Side-chain changes in a nanobody directed at a Vibrio cyclic diguanosine monophosphate-binding protein

The target is a cyclic diguanosine monophosphate-binding protein from Vibrio: MMERRRFLRVIYQAPVTLKQGDLTFPAMVRDISLHGMLVHCEAPQSLSTDTVIEVSLQLPDSDVEINLIANIVDLKANILRLKVDHIDLESLAHLKRLVELNMGNDDMLHRDLDHLMDQDS

The starting binder is a nanobody (VHH) of 120 residues: QVQLQESGGGLVQAGGSLRLSCAASGSISRIYAMGWYRQAPGKEREFVAGIRLAGTTDYADSVKGRFTISRDNDTVYLQMNSLKPEDTAVYYCAASLIFNLKRPEKVAYWGQGTQVTVSS

Residues are numbered sequentially along each chain, without an antibody numbering scheme. The site on the target comprises strand residues K19, Q20, I53, E54, N67, L68, I69 and H86, loop residues G21, V52, I87 and D88, and the helical E90. It thus mixes aliphatic side chains with polar and acidic ones. All structures and outcomes described here come from computation, and none has been measured. The starting design, which has no reliably predicted position on the target, serves as the first lead.

1. The first variant carries Y32L in CDR1, where the tyrosine has no assignable contacts. The mutation is predicted to compromise affinity for the target. The variant cannot be placed reliably either, so no contact explains the decline.

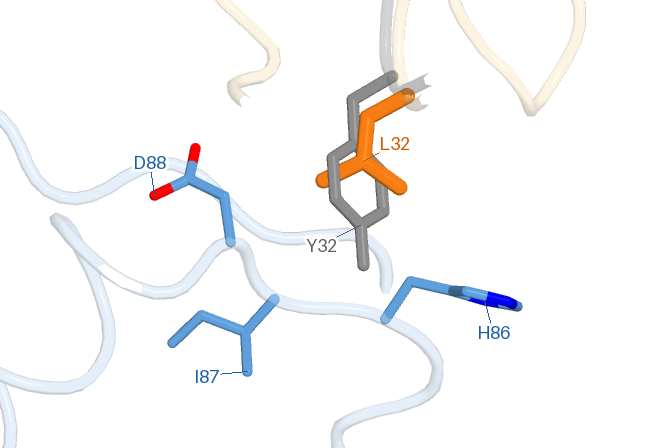
Binder change Y32L beside target H86, I87 and D88, with the old side chain in gray, the new one in orange and target residues in blue. These views use one predicted model apiece and draw its polar contacts as dashes; the text follows the consensus of the predictions, so the two can differ.

2. Y32W in CDR1 is combined with I98A and N100T in CDR3, all at positions without established partners. The variant shows poorer predicted binding. Its placement remains uncertain, and the three effects cannot be separated.

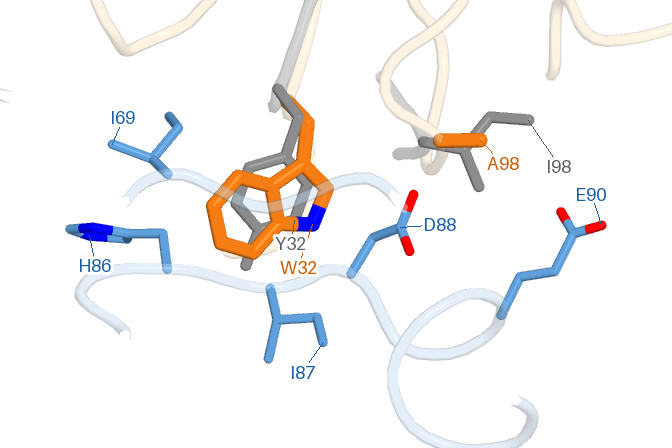
Y32W and I98A with target I69, H86, I87, D88 and E90.

3. R30K and A33S alter two CDR1 residues whose contacts are likewise undefined. As a result, predicted affinity increases, and this variant becomes the current lead. The complex is now modelled with confidence, yet neither K30 nor S33 touches the target consistently. An indirect effect on the shape of CDR1 is possible.

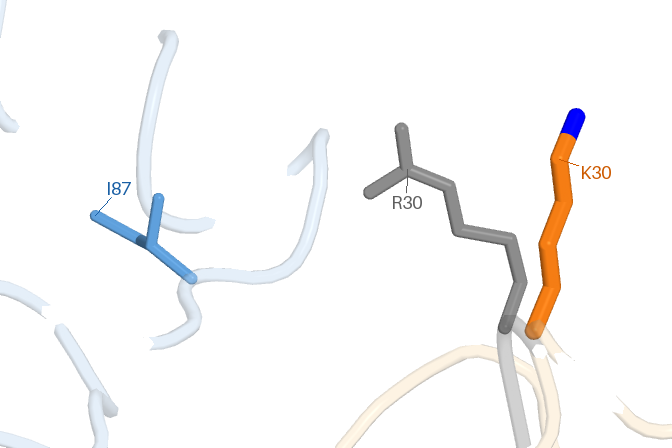
R30K with target I87.

4. T56F, I98T and V107P are made together. In the current lead, T56 of CDR2 lies against target K19 and hydrogen-bonds to target E54, I98 rests on target D88, and V107 of CDR3 has no stable partner. Predicted binding is greatly weakened, and the complex becomes ill-defined. Phenylalanine cannot supply the threonine's side-chain hydrogen bond, which may contribute.

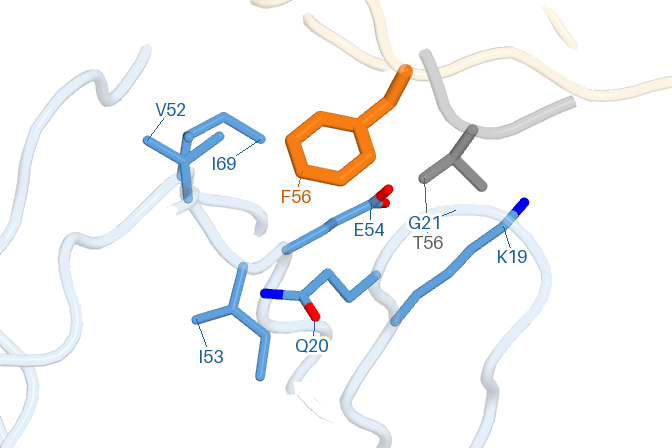
T56F with target K19, G21, E54 and neighbouring residues.

5. Y32L is now made in the current lead, where the tyrosine lies against target H86 and D88. The change is expected to make the nanobody bind far worse. No reliable arrangement remains, suggesting that leucine's shape fits this surface poorly.

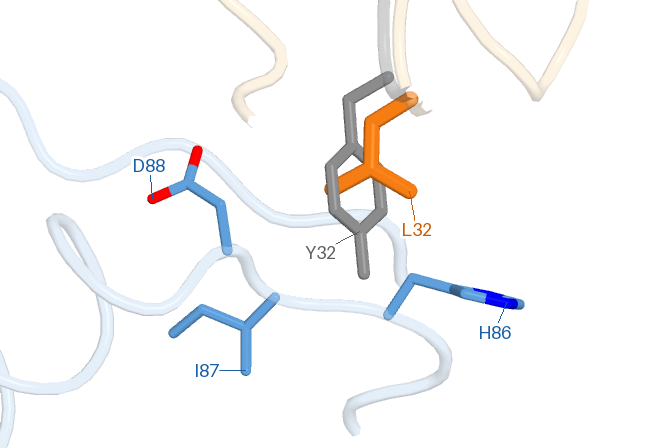
Y32L with target H86, I87 and D88.

6. Y32H, L53I and N100L span all three CDRs. Y32 meets target H86 and D88, L53 meets target I69 and H86, and N100 hydrogen-bonds to target E65. The computed consequence for complex formation is a large loss, with no dependable placement. Removing the asparagine amide or reshaping either contact with target H86 could be responsible.

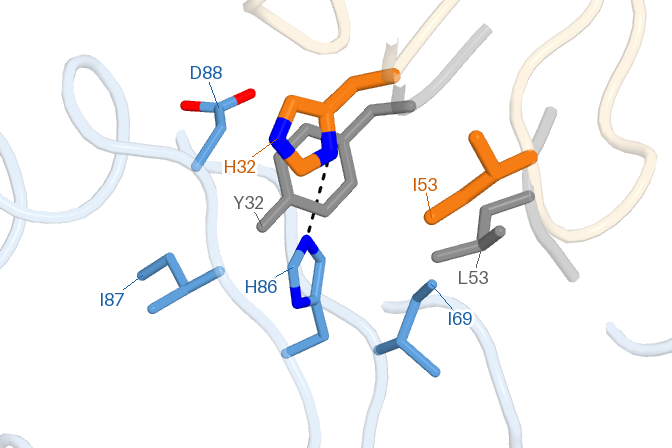
Y32H and L53I with target I69, H86, I87 and D88.

7. F99W, R103M and K106R all fall in CDR3. F99 sits against target N67, L68, I69 and D88, with a backbone hydrogen bond to the last. R103 forms a salt bridge with target E90, which K106 only grazes. The mutations are predicted to compromise affinity severely, leaving the binding geometry unresolved. The indole may be too large, or the lost charge pair may matter.

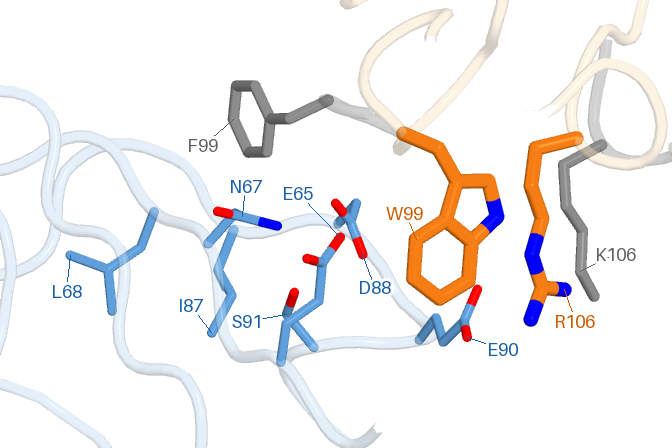
F99W and K106R, overlaid on the lead's pose, with target residues including N67, L68, D88 and E90.

8. G55R in CDR2 and L101M in CDR3 replace residues that make no lasting contact with the target. The variant shows much poorer predicted binding and cannot be positioned with confidence. The earlier contacts do not account for this.

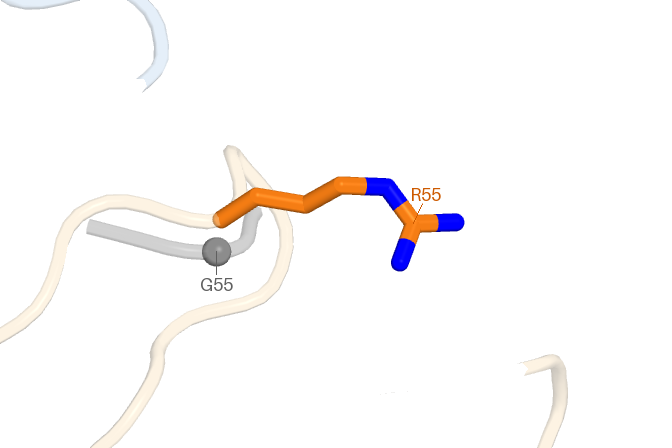
G55R, with no target residue near enough to draw.

9. R52W and L53R in CDR2 accompany F99Y. R52 lies against target E54, L53 against target I69 and H86, and F99 against target N67 to I69 and D88. As a result of these changes, predicted affinity decreases sharply, and no clear binding mode survives. Adding a charge and a hydroxyl around the nonpolar target I69 is plausibly unfavorable, as is removing an arginine beside a glutamate.

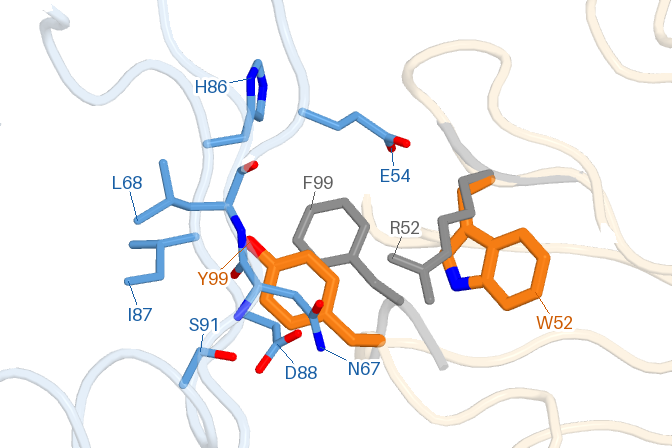
F99Y and R52W, overlaid on the lead's pose, with target residues including E54, N67, L68 and D88.

10. G55R is made alone, at a glycine with no persistent target partner. Modelled binding is greatly weakened relative to the current lead, and the placement becomes uncertain. L101M is therefore not needed for a loss like that of variant 8. Glycine may permit a CDR2 conformation that this particular lead relies on.

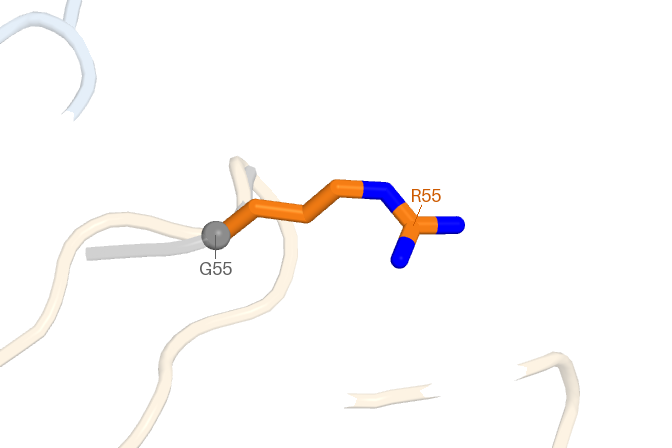
G55R, with no target residue within drawing range.

11. P104A replaces a CDR3 proline that does not steadily engage the target. The nanobody is predicted to bind about as well as before, and the change is not retained. Alanine also makes no regular contact, so the proline's rigidity appears dispensable.

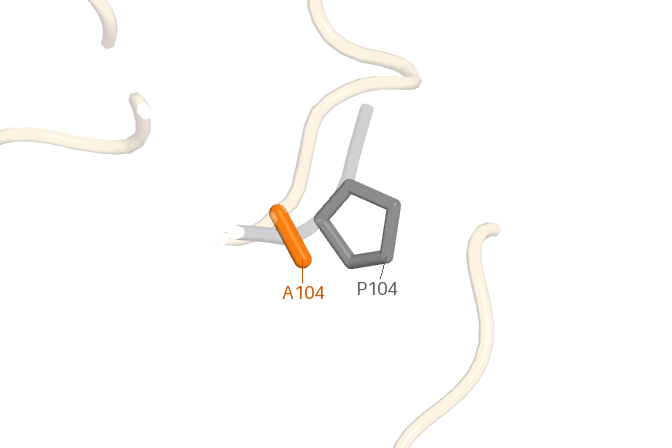
P104A, with no target residue close enough to show.

12. Y32I, R103H and K106R alter the contact with target H86 and D88, the salt bridge to target E90 and a glancing contact with that glutamate, respectively. The computed consequence is a large gain, and the variant becomes the current lead. I32 keeps both of the tyrosine's partners, while R106 takes over the salt bridge and H103 has no consistent contact. Elsewhere, S29 gains a backbone hydrogen bond to target H86. A54 leaves target I69 for target V52 and forms a backbone-to-backbone hydrogen bond with target G21. The compact, β-branched isoleucine may let the loops settle differently than leucine does, although no single change can be credited.

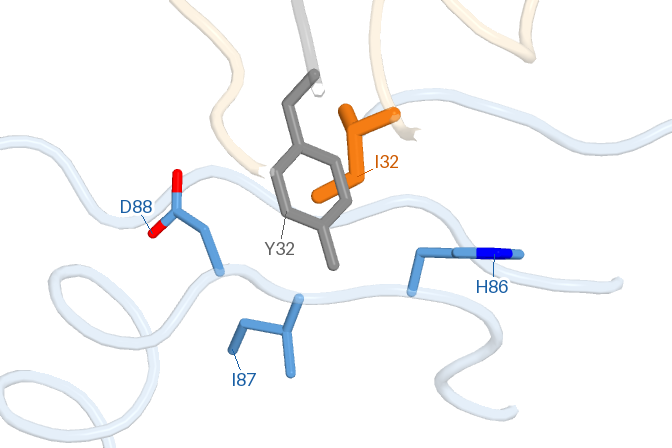
Y32I with target H86, I87 and D88.

13. K30S, R52H and F99M are introduced together. K30 brushes target H86, R52 now forms a salt bridge with target E54, and F99 covers target E54 and N67 to I69 while keeping its backbone bond. The mutations are predicted to compromise affinity heavily, and the model yields no trustworthy complex. Loss of the salt bridge or of the phenyl ring is a likely cause.

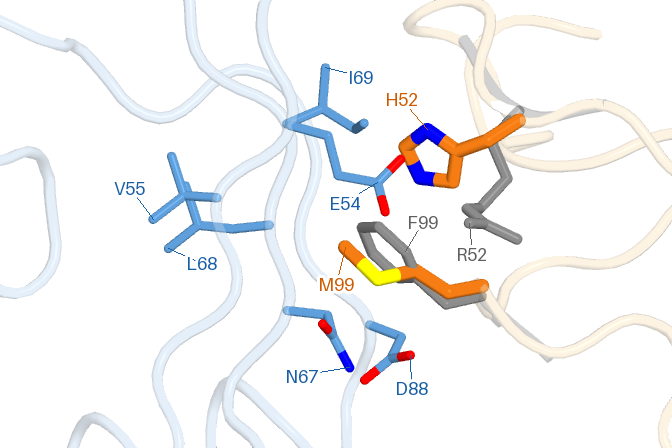
F99M and R52H, overlaid on the lead's pose, with target E54, V55, N67, L68, I69 and D88.

14. I32M and T56S replace the isoleucine on target H86 and D88 and the threonine that touches target K19 and hydrogen-bonds to target E54. The variant shows far poorer predicted binding, without a settled orientation. Serine retains a hydroxyl, but both changes remove β-branching, so shape may matter at either position.

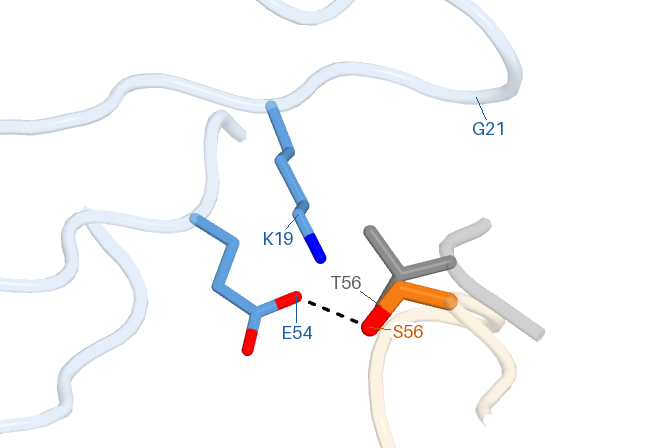
T56S with target K19, G21 and E54.

15. I31E places a carboxylate at a CDR1 position that only skims target H86. As a result, predicted affinity decreases steeply, and the binder's position becomes unclear. So slight a contact hardly explains this, but repulsion from nearby target D85 might.

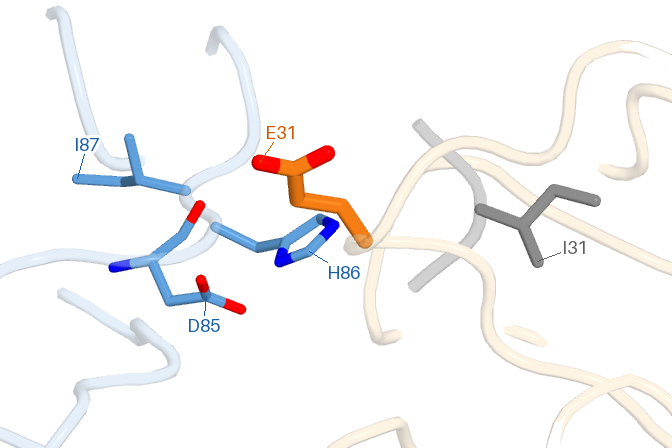
I31E, overlaid on the lead's pose, with target D85, H86 and I87.

16. R52N, T56Q and I98Y alter the salt bridge and the hydrogen bond to target E54, along with the contact on target D88. Computed binding is much weakened relative to the current lead, and no convincing complex emerges. Neutral amides of different reach probably serve the glutamate less well, though the bulk of tyrosine could also interfere.

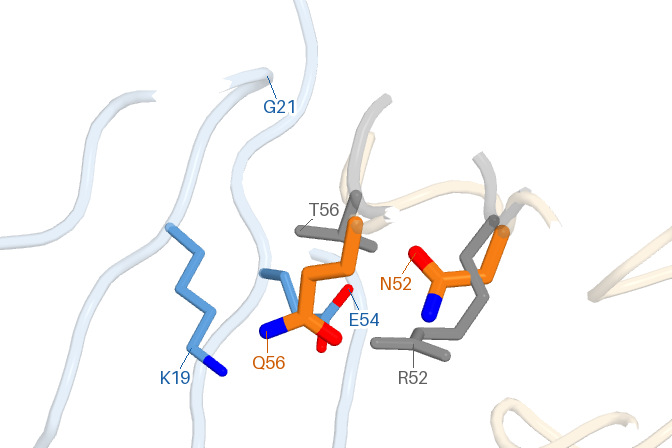
T56Q and R52N, overlaid on the lead's pose, with target K19, G21 and E54.

17. F99L alone replaces the ring that covers target E54, N67, L68 and I69. The change is expected to make the nanobody bind worse. L99 keeps target N67, I69 and the backbone hydrogen bond, but exchanges packing against target E54 and L68 for target H86 and D88. S29 and L53 also lose their contacts with target H86, and I32 loses target D88. The phenyl ring thus appears to help seat the other loops.

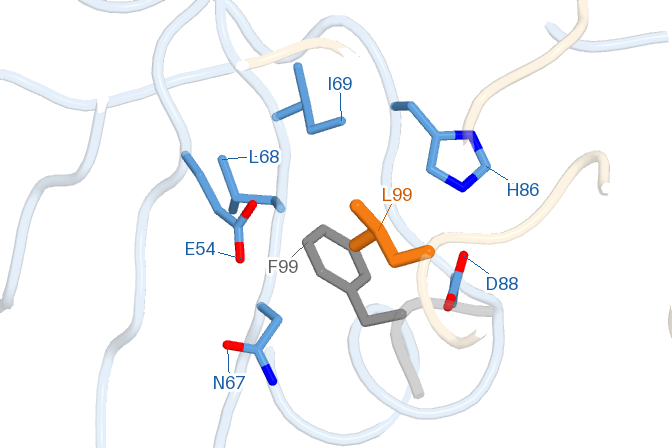
F99L with target E54, N67, L68, I69, H86 and D88.

18. G55R is made in the current lead, where the glycine lightly touches target G21. The computed consequence for complex formation is a gain, and the change is kept. R55 makes the same marginal contact, so the contacts offer no explanation. The contrast with variant 10 suggests that the altered seating of CDR2 since variant 12 accommodates arginine.

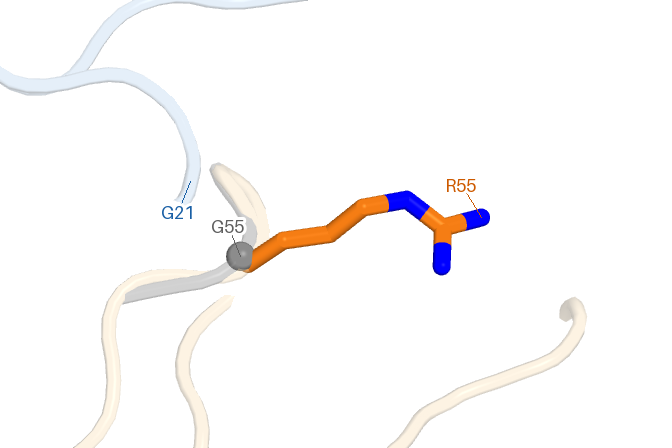
G55R with target G21.

The best design overall is variant 18, which carries R30K, Y32I, A33S, G55R, R103H and K106R. Its interface is modelled with confidence, and it is predicted to bind far better than the start. Its sequence is: QVQLQESGGGLVQAGGSLRLSCAASGSISKIISMGWYRQAPGKEREFVAGIRLARTTDYADSVKGRFTISRDNDTVYLQMNSLKPEDTAVYYCAASLIFNLKHPERVAYWGQGTQVTVSS

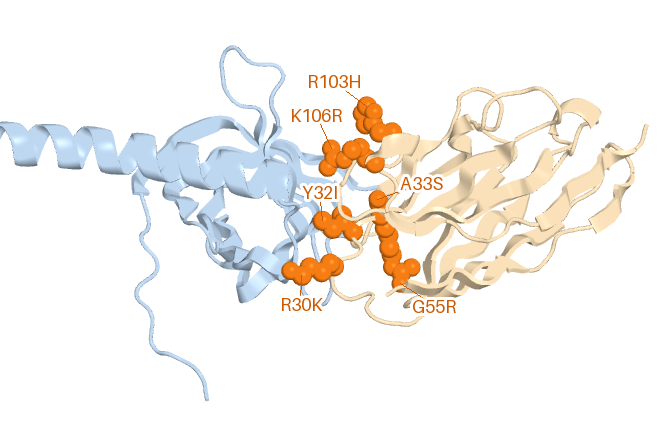
The final complex, with the target in pale blue, the binder in pale orange and side chains that differ from the start as orange spheres.

The predictions favor an interface shared among all three CDRs. In CDR3, phenylalanine is preferred at position 99, where it covers target E54 and N67 to I69 and makes a backbone hydrogen bond to target D88, on which I98 also rests. In CDR2, the cationic R52 and the small, hydroxyl-bearing T56 hold target E54, the nonpolar L53 meets target I69 and H86, and the small A54 lies along target V52 to E54 while bonding to the backbone of target G21. In CDR1, the β-branched I32 fits against target H86 to D88, supported by the backbone bond between S29 and target H86. An arginine within reach of target E90 may help, although that salt bridge is not among the final design's main contacts.

The clearest changes to avoid, each modelled alone, are leucine at binder position 32 or 99 and glutamate at 31. Replacing R52, L53, T56 or I98 is also disfavored, though only on the evidence of combined changes. Positions with little direct contact still deserve attention, since the predictions favor arginine at 55 only once Y32I, R103H and K106R are in place.